A modelled antibody on a bacterial DUF4258 domain: seventeen steps at one interface

The target is a DUF4258 domain-containing protein from Bacteria, and the sequence used here may be only one domain of it. The binder is an antibody Fv, a heavy and a light variable domain, whose residues carry the prefixes H: and L: and are numbered sequentially along each chain. Unprefixed residues belong to the target. All structures and all effects on binding described here are computed estimates, and none has been tested at the bench.

Target sequence: MESQREKVLETITEAELIQKGDFGEFVAFRFYEKSPLSSKYLAVVYKEIADSDGFVITAYYTSKPSDRRQIIWKP

The site combines strand residues (K20, V45, K47, I57 to Y60) with two loop stretches, G21 to E25 and S63 to K74. It is rich in positive charge, with K20, K47, K64, R68, R69 and K74, but it also offers the aromatic ring of F23 and a greasy patch around V45 and I57.

Starting design, heavy then light chain: VH: EVQLQESGPSLVKPSQTLSLTCSVTGDSVTNDDWNWIRKFPGNKLEYMGYILTDGLTFYNPSLKSRISITRDTSKNQYYLQLNSVTTEDTATYYCARDNPDEDDLYWGQGTTLTVSS VL: DVLMTQTPLSLPVSLGDQASISCRSSQSLLDPEGNNILEWYLQKPGQSPKLLIYKASTLISGVPDRFSGSGSGTDFTLKISRVEAEDLGVYYCFQSTGDPSTFGAGTKLELK

Co-folded model of the target and the binder:
Amino acid sequence: MESQREKVLETITEAELIQKGDFGEFVAFRFYEKSPLSSKYLAVVYKEIADSDGFVITAYYTSKPSDRRQIIWKP
Amino acid sequence: EVQLQESGPSLVKPSQTLSLTCSVTGDSVTNDDWNWIRKFPGNKLEYMGYILTDGLTFYNPSLKSRISITRDTSKNQYYLQLNSVTTEDTATYYCARDNPDEDDLYWGQGTTLTVSS
Amino acid sequence: DVLMTQTPLSLPVSLGDQASISCRSSQSLLDPEGNNILEWYLQKPGQSPKLLIYKASTLISGVPDRFSGSGSGTDFTLKISRVEAEDLGVYYCFQSTGDPSTFGAGTKLELK
């Protein structure tokens, strides 16, 4: 639980990509080489409260970010 | 190859709850985003909502608290509930898969549901 | 909501005609990468909708090159250089930049 919570925070603060969902949510992605599954991207779903603040709704691993969804941020 | 099949009643009375099933073969309901979209008489389409790989749901605000999308991973199915229906909910209902590894949204064949007294 | 206005709503054609379908959005569909998050779907009679074009101009594999998409920001066009019988049906534009994602009202391509 603690190591996963640290990865969730890291993904939000040091995201490799952020995409927009279809109904106002955002999804931040970060690659993790040592994922317990074949899916290596941690996806963190969150909502914004303010410009620099928000709350996490959920997190899950996926094989890659969407090819279709809007990219709202990329380093 | 992924296949999606909608099933449920073809007729529901006003004020009742509409309930539909999407049966998925060729993929796991836990792997992708699974969607509900409806087509009204006159060909208008409305994107209703979806369920993520972890079971979290997102809904079109126009459907407010009337909509519920759930799943049963043991049956490889996901479901639509729409409460307090009116004749304006008469439509063809489609389930659809959004796979991030592919460039398209796979749609089922659709099932027509009429809301009438 | 982002309003998607398609014109015309009905487009009668003869086979071999060029067809042009317009889609206008109430907000810009550009993302920070400069992509237009706009898709075109075709629903043929008796079938489910199928994606033809994404990011305004990129054809899905297997879509004939007589189809093309163009436009940017708020104004988009789908063109068919020579209409064939298999192209008949209802064409929808779909945007995913604004909340919620929304469809246009559809354009029915039909024989005269």
């Amino acid at each position: 639980m603690e190591s996963q919570r640290e990865k969730v925070l890291e993904t939000i603060t040091e995201a490799e990509l952020i995409q927009k969902g279809d109904f106002g949510e955002f999804v931040a992605f970060r690659f993790y080489e040592k994922s317990p599954l074949s899916s290596k991207y941690l996806a963190v779903v969150y909502k914004e409260i303010a410009d620099s603040d928000g709350f996490v709704i959920t997190a899950y691993y996926t094989s890659k970010p969407s090819d279709r969804r809007q990219i709202i941020w990329k380093p | 190859e992924v296949q999606l099949q909608e099933s449920g009643p073809s007729l529901v009375k006003p004020s009742q709850t509409l309930s539909l099933t999407c049966s998925v073969t060729g993929d796991s309901v836990t792997n992708d985003d699974w969607n509900w979209i409806r087509k009204f008489p006159g060909n208008k389409l409305e994107y209703m909502g979806y369920i993520l790989t972890d079971g979290l749901t997102f809904y079109n605000p126009s459907l407010k608290s009337r909509i519920s999308i759930t799943r049963d991973t043991s049956k490889n199915q996901y479901y639509l509930q729409l409460n307090s229906v009116t004749t304006e909910d008469t439509a063809t209902y489609y389930c659809a898969r959004d796979n991030p590894d592919e460039d398209d949204l796979y749609w089922g064949q659709g099932t027509t549901l009429t809301v009438s007294s | 909501d982002v309003l998607m206005t398609q014109t015309p709503l009905s487009l009668p054609v003869s086979l071999g005609d060029q067809a042009s379908i317009s889609c206008r959005s109430s907000q810009s569909l550009l993302d920070p990468e400069g992509n237009n998050i706009l898709e075109w779907y075709l629903q043929k009679p008796g079938q489910s909708p199928k994606l033809l074009i994404y990011k305004a101009s990129t054809l899905i594999s297997g879509v004939p090159d007589r189809f093309s998409g163009s436009g940017s920001g708020t104004d988009f066009t789908l063109k068919i250089s020579r209409v064939e019988a298999e192209d008949l049906g209802v064409y929808y534009c779909f945007q995913s930049t604004g909340d919620p994602s929304t469809f246009g009202a559809g354009t029915k391509l039909e024989l005269k």

In the starting model, acidic binder residues answer much of that charge: H:D33 pairs with R69, H:D98 and L:E39 with R68, and L:D99 with K20. H:F58 lies against F23, V45 and I57, while H:Y47 and H:Y50 cover D22 and F23.

The first step is a mutation of D to L at position H:101, in CDR-H3. The aspartate hydrogen-bonds to S63 and lies against K64. With the leucine installed, the design is predicted to prove a far inferior binder, and the working design stands. The model finds no trustworthy placement for the variant. A likely reason is that leucine can neither hydrogen-bond to S63 through its side chain nor offer a charge to K64.

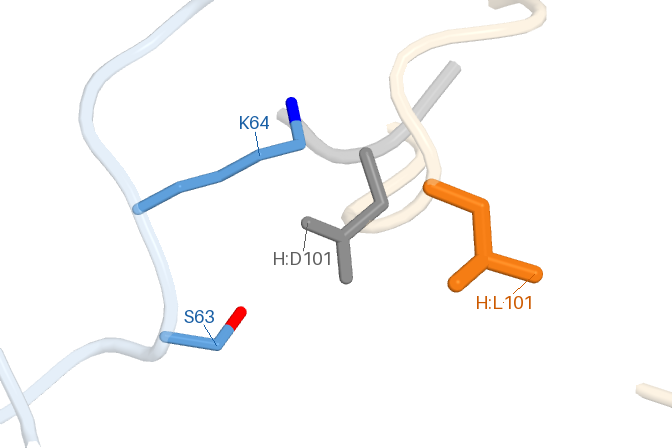
Mutation D to L at position H:101, with the old side chain in gray, the new one in orange and target residues S63 and K64 in blue. These views use one predicted model apiece and draw its polar contacts as dashes; only those that persist from model to model count as bonds in the text.

The second step pairs L to F at position H:52, in CDR-H2, with G to S at position L:98, in CDR-L3. H:L52 only grazes V45 and Y60, and L:G98 just reaches K20. The short version for the pair: likely much worse binding, so neither mutation is kept. No reliable pose emerges, and the contacts do not show which change is at fault; the larger ring at H:52 may be hard to accommodate.

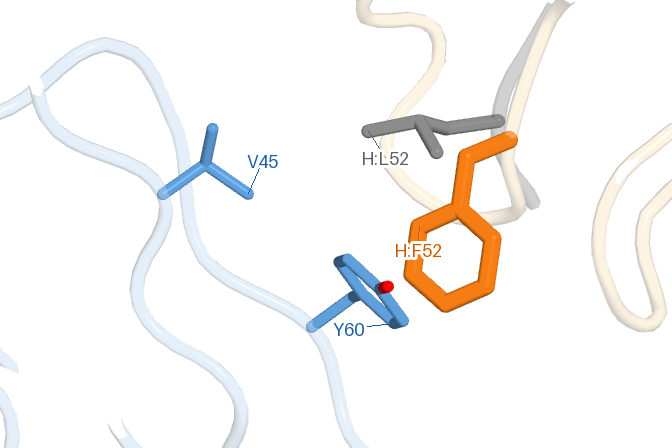
Mutation L to F at position H:52, laid onto the earlier design's pose, near target residues V45 and Y60.

The third step takes H:52 from L to G and L:99, in CDR-L3, from D to E. L:D99 is the busier of the two, with a salt bridge to K20, contact with F23 and a hydrogen bond to the backbone of G24. With both mutations, the predicted affinity of the binder for the target falls steeply, and the working design is unchanged. Again the pose is not dependable. Glycine removes the side chain at H:52 and glutamate lengthens the one at L:99, but the step cannot separate their effects.

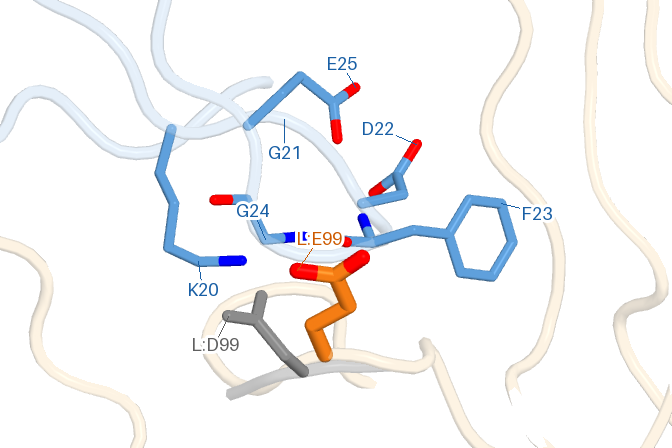
Mutation D to E at position L:99, laid onto the earlier design's pose, near target residues K20 to E25.

The fourth step combines three mutations: L to I at H:52, P to V at L:32 in CDR-L1, and T to Y at L:97 in CDR-L3. L:P32 rests on I72 and L:T97 on Q70. With all three in place, the binder is predicted to outperform the working design, and it becomes the new one. L:V32 now reaches I71 as well as I72, H:I52 lightly touches T58 in addition to its earlier neighbors, and L:Y97 stays on Q70. H:Y50 gains a hydrogen bond to R69, although L:S101 gives up its hydrogen bonds with D22. Added nonpolar contact at L:32 may contribute, but no single mutation can claim the gain.

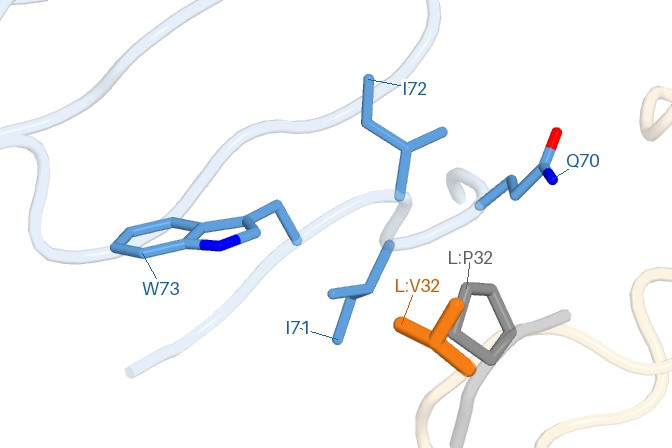
Mutation P to V at position L:32, near target residues Q70 to W73.

The fifth step is a single mutation, S to Y at position L:96 in CDR-L3. The serine makes only light contact with K20, D22, R68 and Q70. Variant L:S96Y, modelled against the target: a predicted loss in affinity, and the serine remains. The pose is no longer trustworthy. Since the serine contributes little contact, the likelier problem is the bulk of the tyrosine.

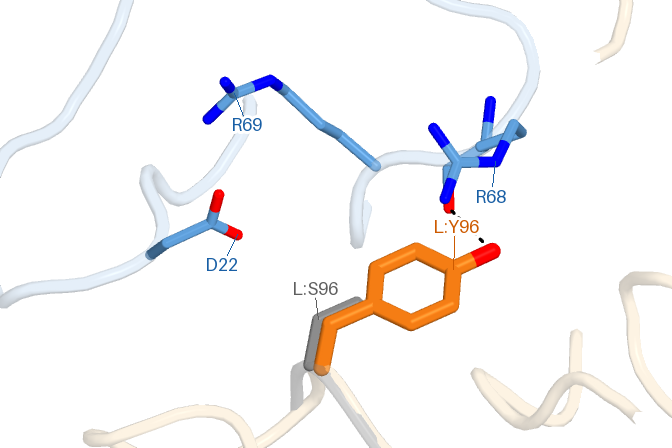
Mutation S to Y at position L:96, near target residues D22, R68 and R69.

The sixth step changes P to L at position H:100, in CDR-H3, and S to G at position L:96. The backbone of H:P100 hydrogen-bonds to K64, while L:S96 has only its light contacts. Taken together against the target, the two mutations bring a predicted improvement on the working design, and both are carried forward. H:L100 now scarcely meets K64 and L:G96 touches less than before, yet the backbone of L:Y97 gains a hydrogen bond to K20. The contacts only partly explain the gain, and the two mutations are not separated.

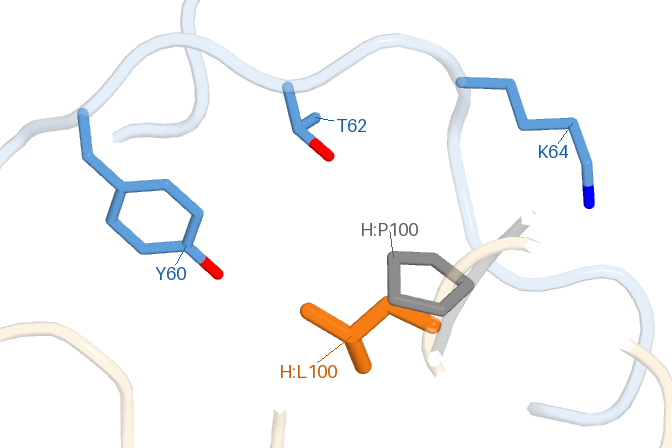
Mutation P to L at position H:100, near target residues Y60, T62 and K64.

The seventh step returns L:97 from Y to T and changes L:100, also in CDR-L3, from P to V. L:Y97 lies on Q70 and holds K20 through its backbone; L:P100 lies on F23. With the two installed, the design is predicted to prove a superior binder, and it becomes the working design. The new side chains keep to Q70 and F23, and L:I37 now reaches R69. L:D99 loses its salt bridge with K20 but forms a backbone-to-backbone hydrogen bond with G24. Valine suits the nonpolar face of F23, as proline did, so the contacts leave the size of the gain largely unexplained.

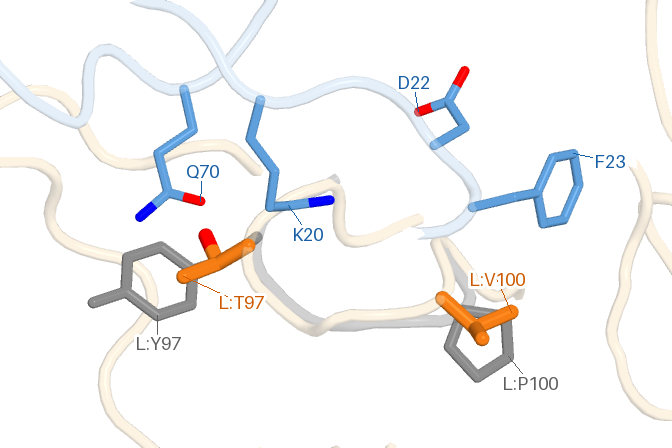
Mutations Y to T at position L:97 and P to V at position L:100, near target residues K20, D22, F23 and Q70.

The eighth step pairs D to N at position H:54, in CDR-H2, with G to Y at position L:96. H:D54 hydrogen-bonds to T58 and lies against it; L:G96 only brushes K20 and Q70. The short version for the pair: likely much worse binding, and the working design is kept. No dependable pose is found. Tyrosine at L:96 is a plausible cause, given its earlier result alone, but this step does not isolate it.

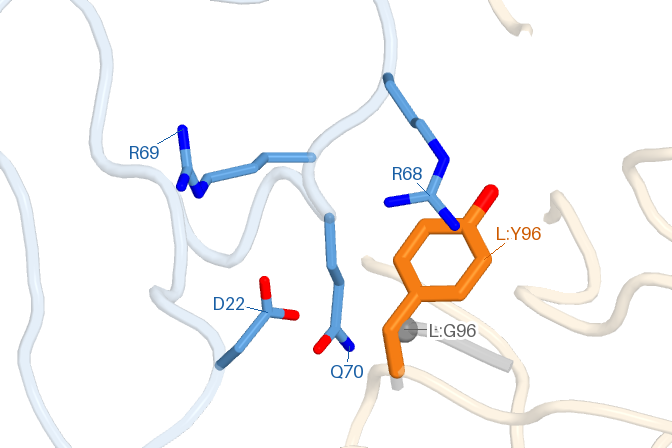
Mutation G to Y at position L:96, near target residues D22, R68, R69 and Q70.

The ninth step changes D to S at position L:99, where the aspartate now holds G24 backbone to backbone. With the serine, the predicted affinity of the binder for the target stays about where it was, and the aspartate is retained. The hydrogen bond with G24 persists. Because the salt bridge with K20 was already gone from the working design, removing the charge probably costs little.

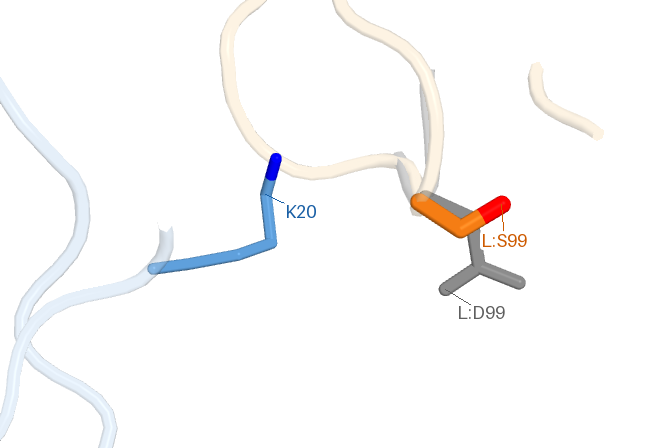
Mutation D to S at position L:99, near target residue K20.

The tenth step makes three mutations: T to P at H:53 and D to N at H:54, both in CDR-H2, and T to Y at L:97. H:T53 has no steady contact, H:D54 holds T58, and L:T97 lies on Q70. With all three, the binder is predicted roughly to match the working design, which is not replaced. H:P53 and H:N54 both reach Y60, and H:N54 keeps its hydrogen bond to T58, but H:Y50 loses one to the backbone of D22. Asparagine is polar enough to preserve the T58 contact, and the other small gains and losses may offset each other.

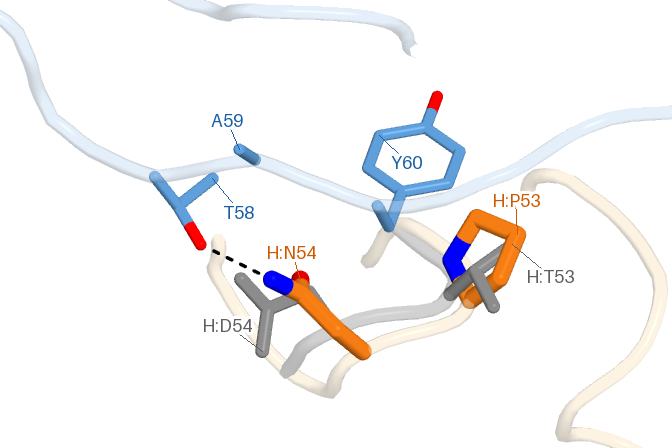
Mutations T to P at position H:53 and D to N at position H:54, near target residues T58, A59 and Y60.

The eleventh step repeats T to P at H:53 and T to Y at L:97 but leaves H:D54 alone. The old residues are as before, one without steady contact and one on Q70. The variant, modelled against the target: no clear change in predicted affinity, and no replacement. H:P53 and H:D54 both lie on Y60, and L:Y97 stays on Q70. Comparison with the previous step suggests that aspartate and asparagine at H:54 are nearly interchangeable in this setting.

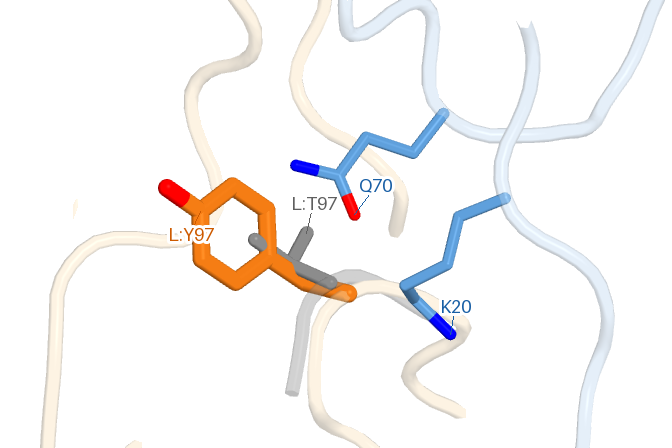
Mutation T to Y at position L:97, near target residues K20 and Q70.

The twelfth step changes Y to W at position H:59, in CDR-H2, where the tyrosine only skims F23. Set against the target, the tryptophan variant shows no predicted change from the working design, and the tyrosine stays. Tryptophan skims F23 just as lightly, so one aromatic ring probably replaces another at the edge of the contact with little consequence.

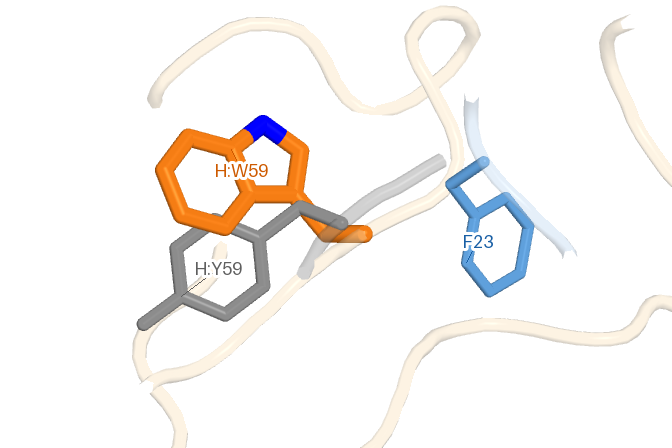
Mutation Y to W at position H:59, near target residue F23.

The thirteenth step changes L to V at position H:56, in CDR-H2, where the leucine lies on I57 and T58. With the valine installed, the design is predicted to prove a superior binder, and it becomes the working design. Here the gain belongs to one mutation. Valine keeps both contacts, and H:D103 additionally settles against D67. The smaller nonpolar side chain may simply fit this strand better, though the contacts alone do not prove it.

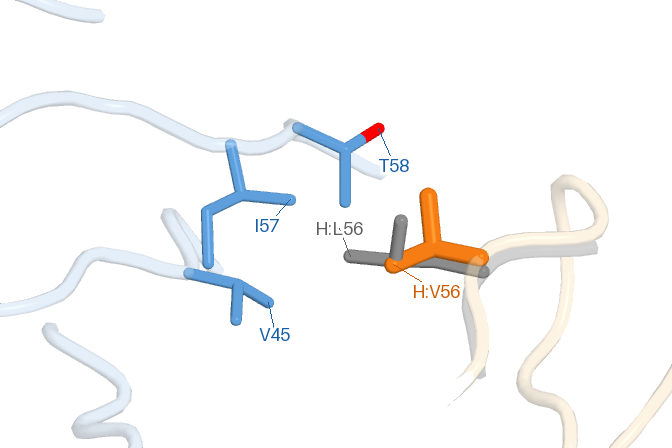
Mutation L to V at position H:56, near target residues V45, I57 and T58.

The fourteenth step changes V to Q at H:56 and F to V at H:58, both in CDR-H2. H:V56 covers I57 and T58, while H:F58 spans F23, E25, V45, K47 and I57. The short version for the pair: likely worse binding, and neither is adopted. H:Q56 keeps its neighbors, but H:V58 retains only F23 and E25. H:I52 picks up V45, T58 and Y60, while H:Y47 and H:Y50 lose hydrogen bonds at D22. The smaller side chain at H:58 probably gives up useful nonpolar contact, though the glutamine may also contribute.

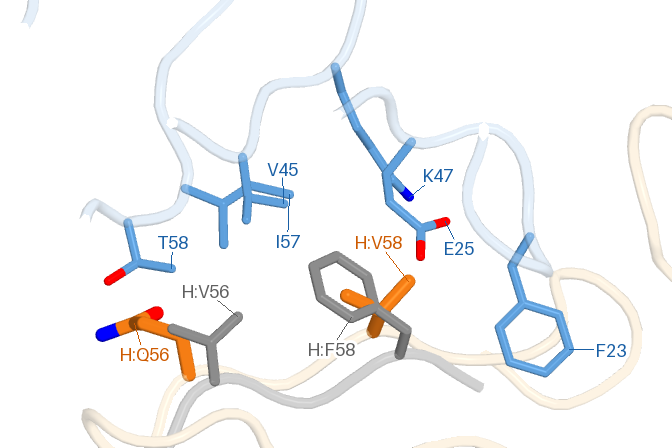
Mutations V to Q at position H:56 and F to V at position H:58, near target residues F23, E25, V45, K47, I57 and T58.

The fifteenth step changes L to I at position H:105, in CDR-H3, and G to Y at position L:96. H:L105 has no steady contact, and L:G96 brushes K20 and Q70. With both, the predicted affinity of the binder for the target falls far, and the working design stays. L:Y96 lies against R68 and R69, but H:Y50 loses its hydrogen bond to R69 and H:D101 its hydrogen bond to S63. The tyrosine's new contacts may come at the expense of these polar ones.

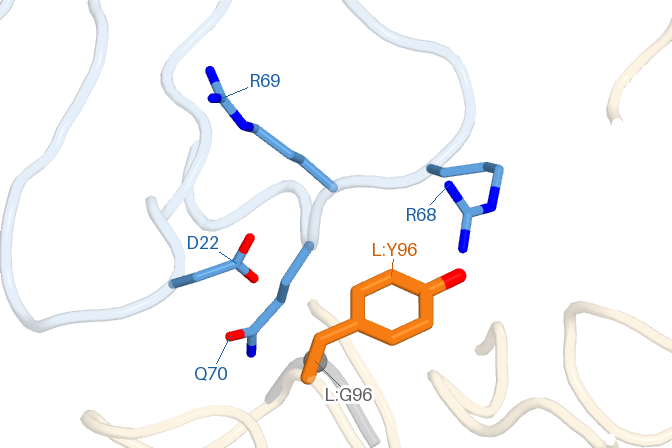
Mutation G to Y at position L:96, near target residues D22, R68, R69 and Q70.

The sixteenth step enlarges two CDR-L1 residues, V to L at L:32 and I to Y at L:37. L:V32 covers I71 and I72 and shares a backbone-to-backbone hydrogen bond with I71; L:I37 lies on R69 and Q70. With both in place, the binder is predicted to underperform the working design by a wide margin, and neither is kept. L:Y37 adds R68, but L:L32 moves to I72 and W73 and the hydrogen bond with I71 disappears. The added bulk may disturb this loop, without showing which residue matters more.

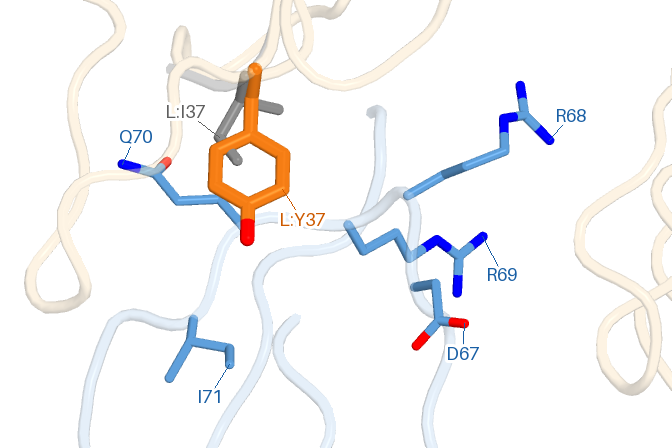
Mutation I to Y at position L:37, near target residues D67 to I71.

The seventeenth step combines D to N at H:54, G to Y at L:96 and T to Y at L:97. The old residues hold T58, brush K20 and Q70, and lie on Q70, respectively. The triple variant, modelled against the target: a large predicted loss in affinity, and no mutation is carried forward. L:Y96 lies on R68 and hydrogen-bonds to its backbone, yet H:D101 again loses S63 and H:V56 loses I57. The other two mutations were roughly neutral together in an earlier combination, so the bulk at L:96 is the likelier burden.

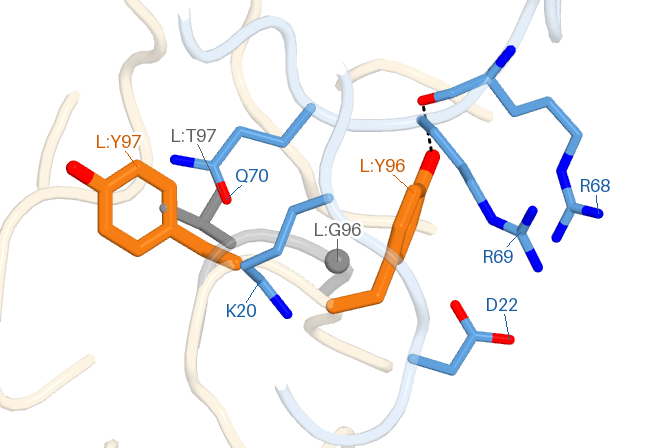
Mutations G to Y at position L:96 and T to Y at position L:97, near target residues K20, D22, R68, R69 and Q70.

The best design overall is therefore the one reached with valine at H:56. It differs from the start by H:L52I, H:L56V, H:P100L, L:P32V, L:S96G and L:P100V, and is predicted to bind far better than the start.

Final design, heavy then light chain: VH: EVQLQESGPSLVKPSQTLSLTCSVTGDSVTNDDWNWIRKFPGNKLEYMGYIITDGVTFYNPSLKSRISITRDTSKNQYYLQLNSVTTEDTATYYCARDNLDEDDLYWGQGTTLTVSS VL: DVLMTQTPLSLPVSLGDQASISCRSSQSLLDVEGNNILEWYLQKPGQSPKLLIYKASTLISGVPDRFSGSGSGTDFTLKISRVEAEDLGVYYCFQGTGDVSTFGAGTKLELK

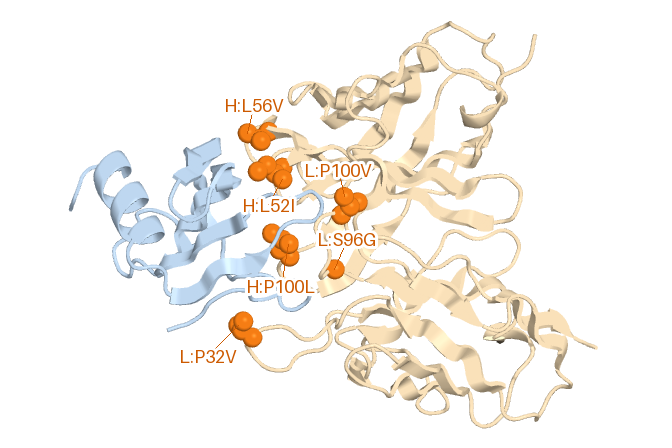
The whole final complex, with the target in pale blue, the binder in pale orange and the side chains that differ from the start as orange spheres.

For this target, the predictions favor acidic side chains facing the basic loop: H:D33 toward R69, H:D98 and L:E39 toward R68, H:D103 toward K64 and L:E33 toward K74. Of the acidic positions, H:101 has the clearest support, since leucine alone there is predicted to be very costly; a side chain able to hydrogen-bond to S63 is the safer choice. Not every acid matters equally, because serine at L:99 and, in combination, asparagine at H:54 change little.

On the strands, the predictions favor compact nonpolar residues at H:56, where valine improves on leucine, and a large aromatic at H:58, although its loss was tried only alongside another mutation. Tyrosines at H:47 and H:50 serve D22 and F23. Isoleucine at H:52, and valine at L:32 and L:100, belong to improved combinations, so their separate worth remains open. Position L:97 accepts threonine or tyrosine. The firmest warning concerns L:96: tyrosine is predicted to hurt there alone and appears in three further combinations that fare far worse, so a small residue is preferred. Enlarging L:32 and L:37 together is also best avoided.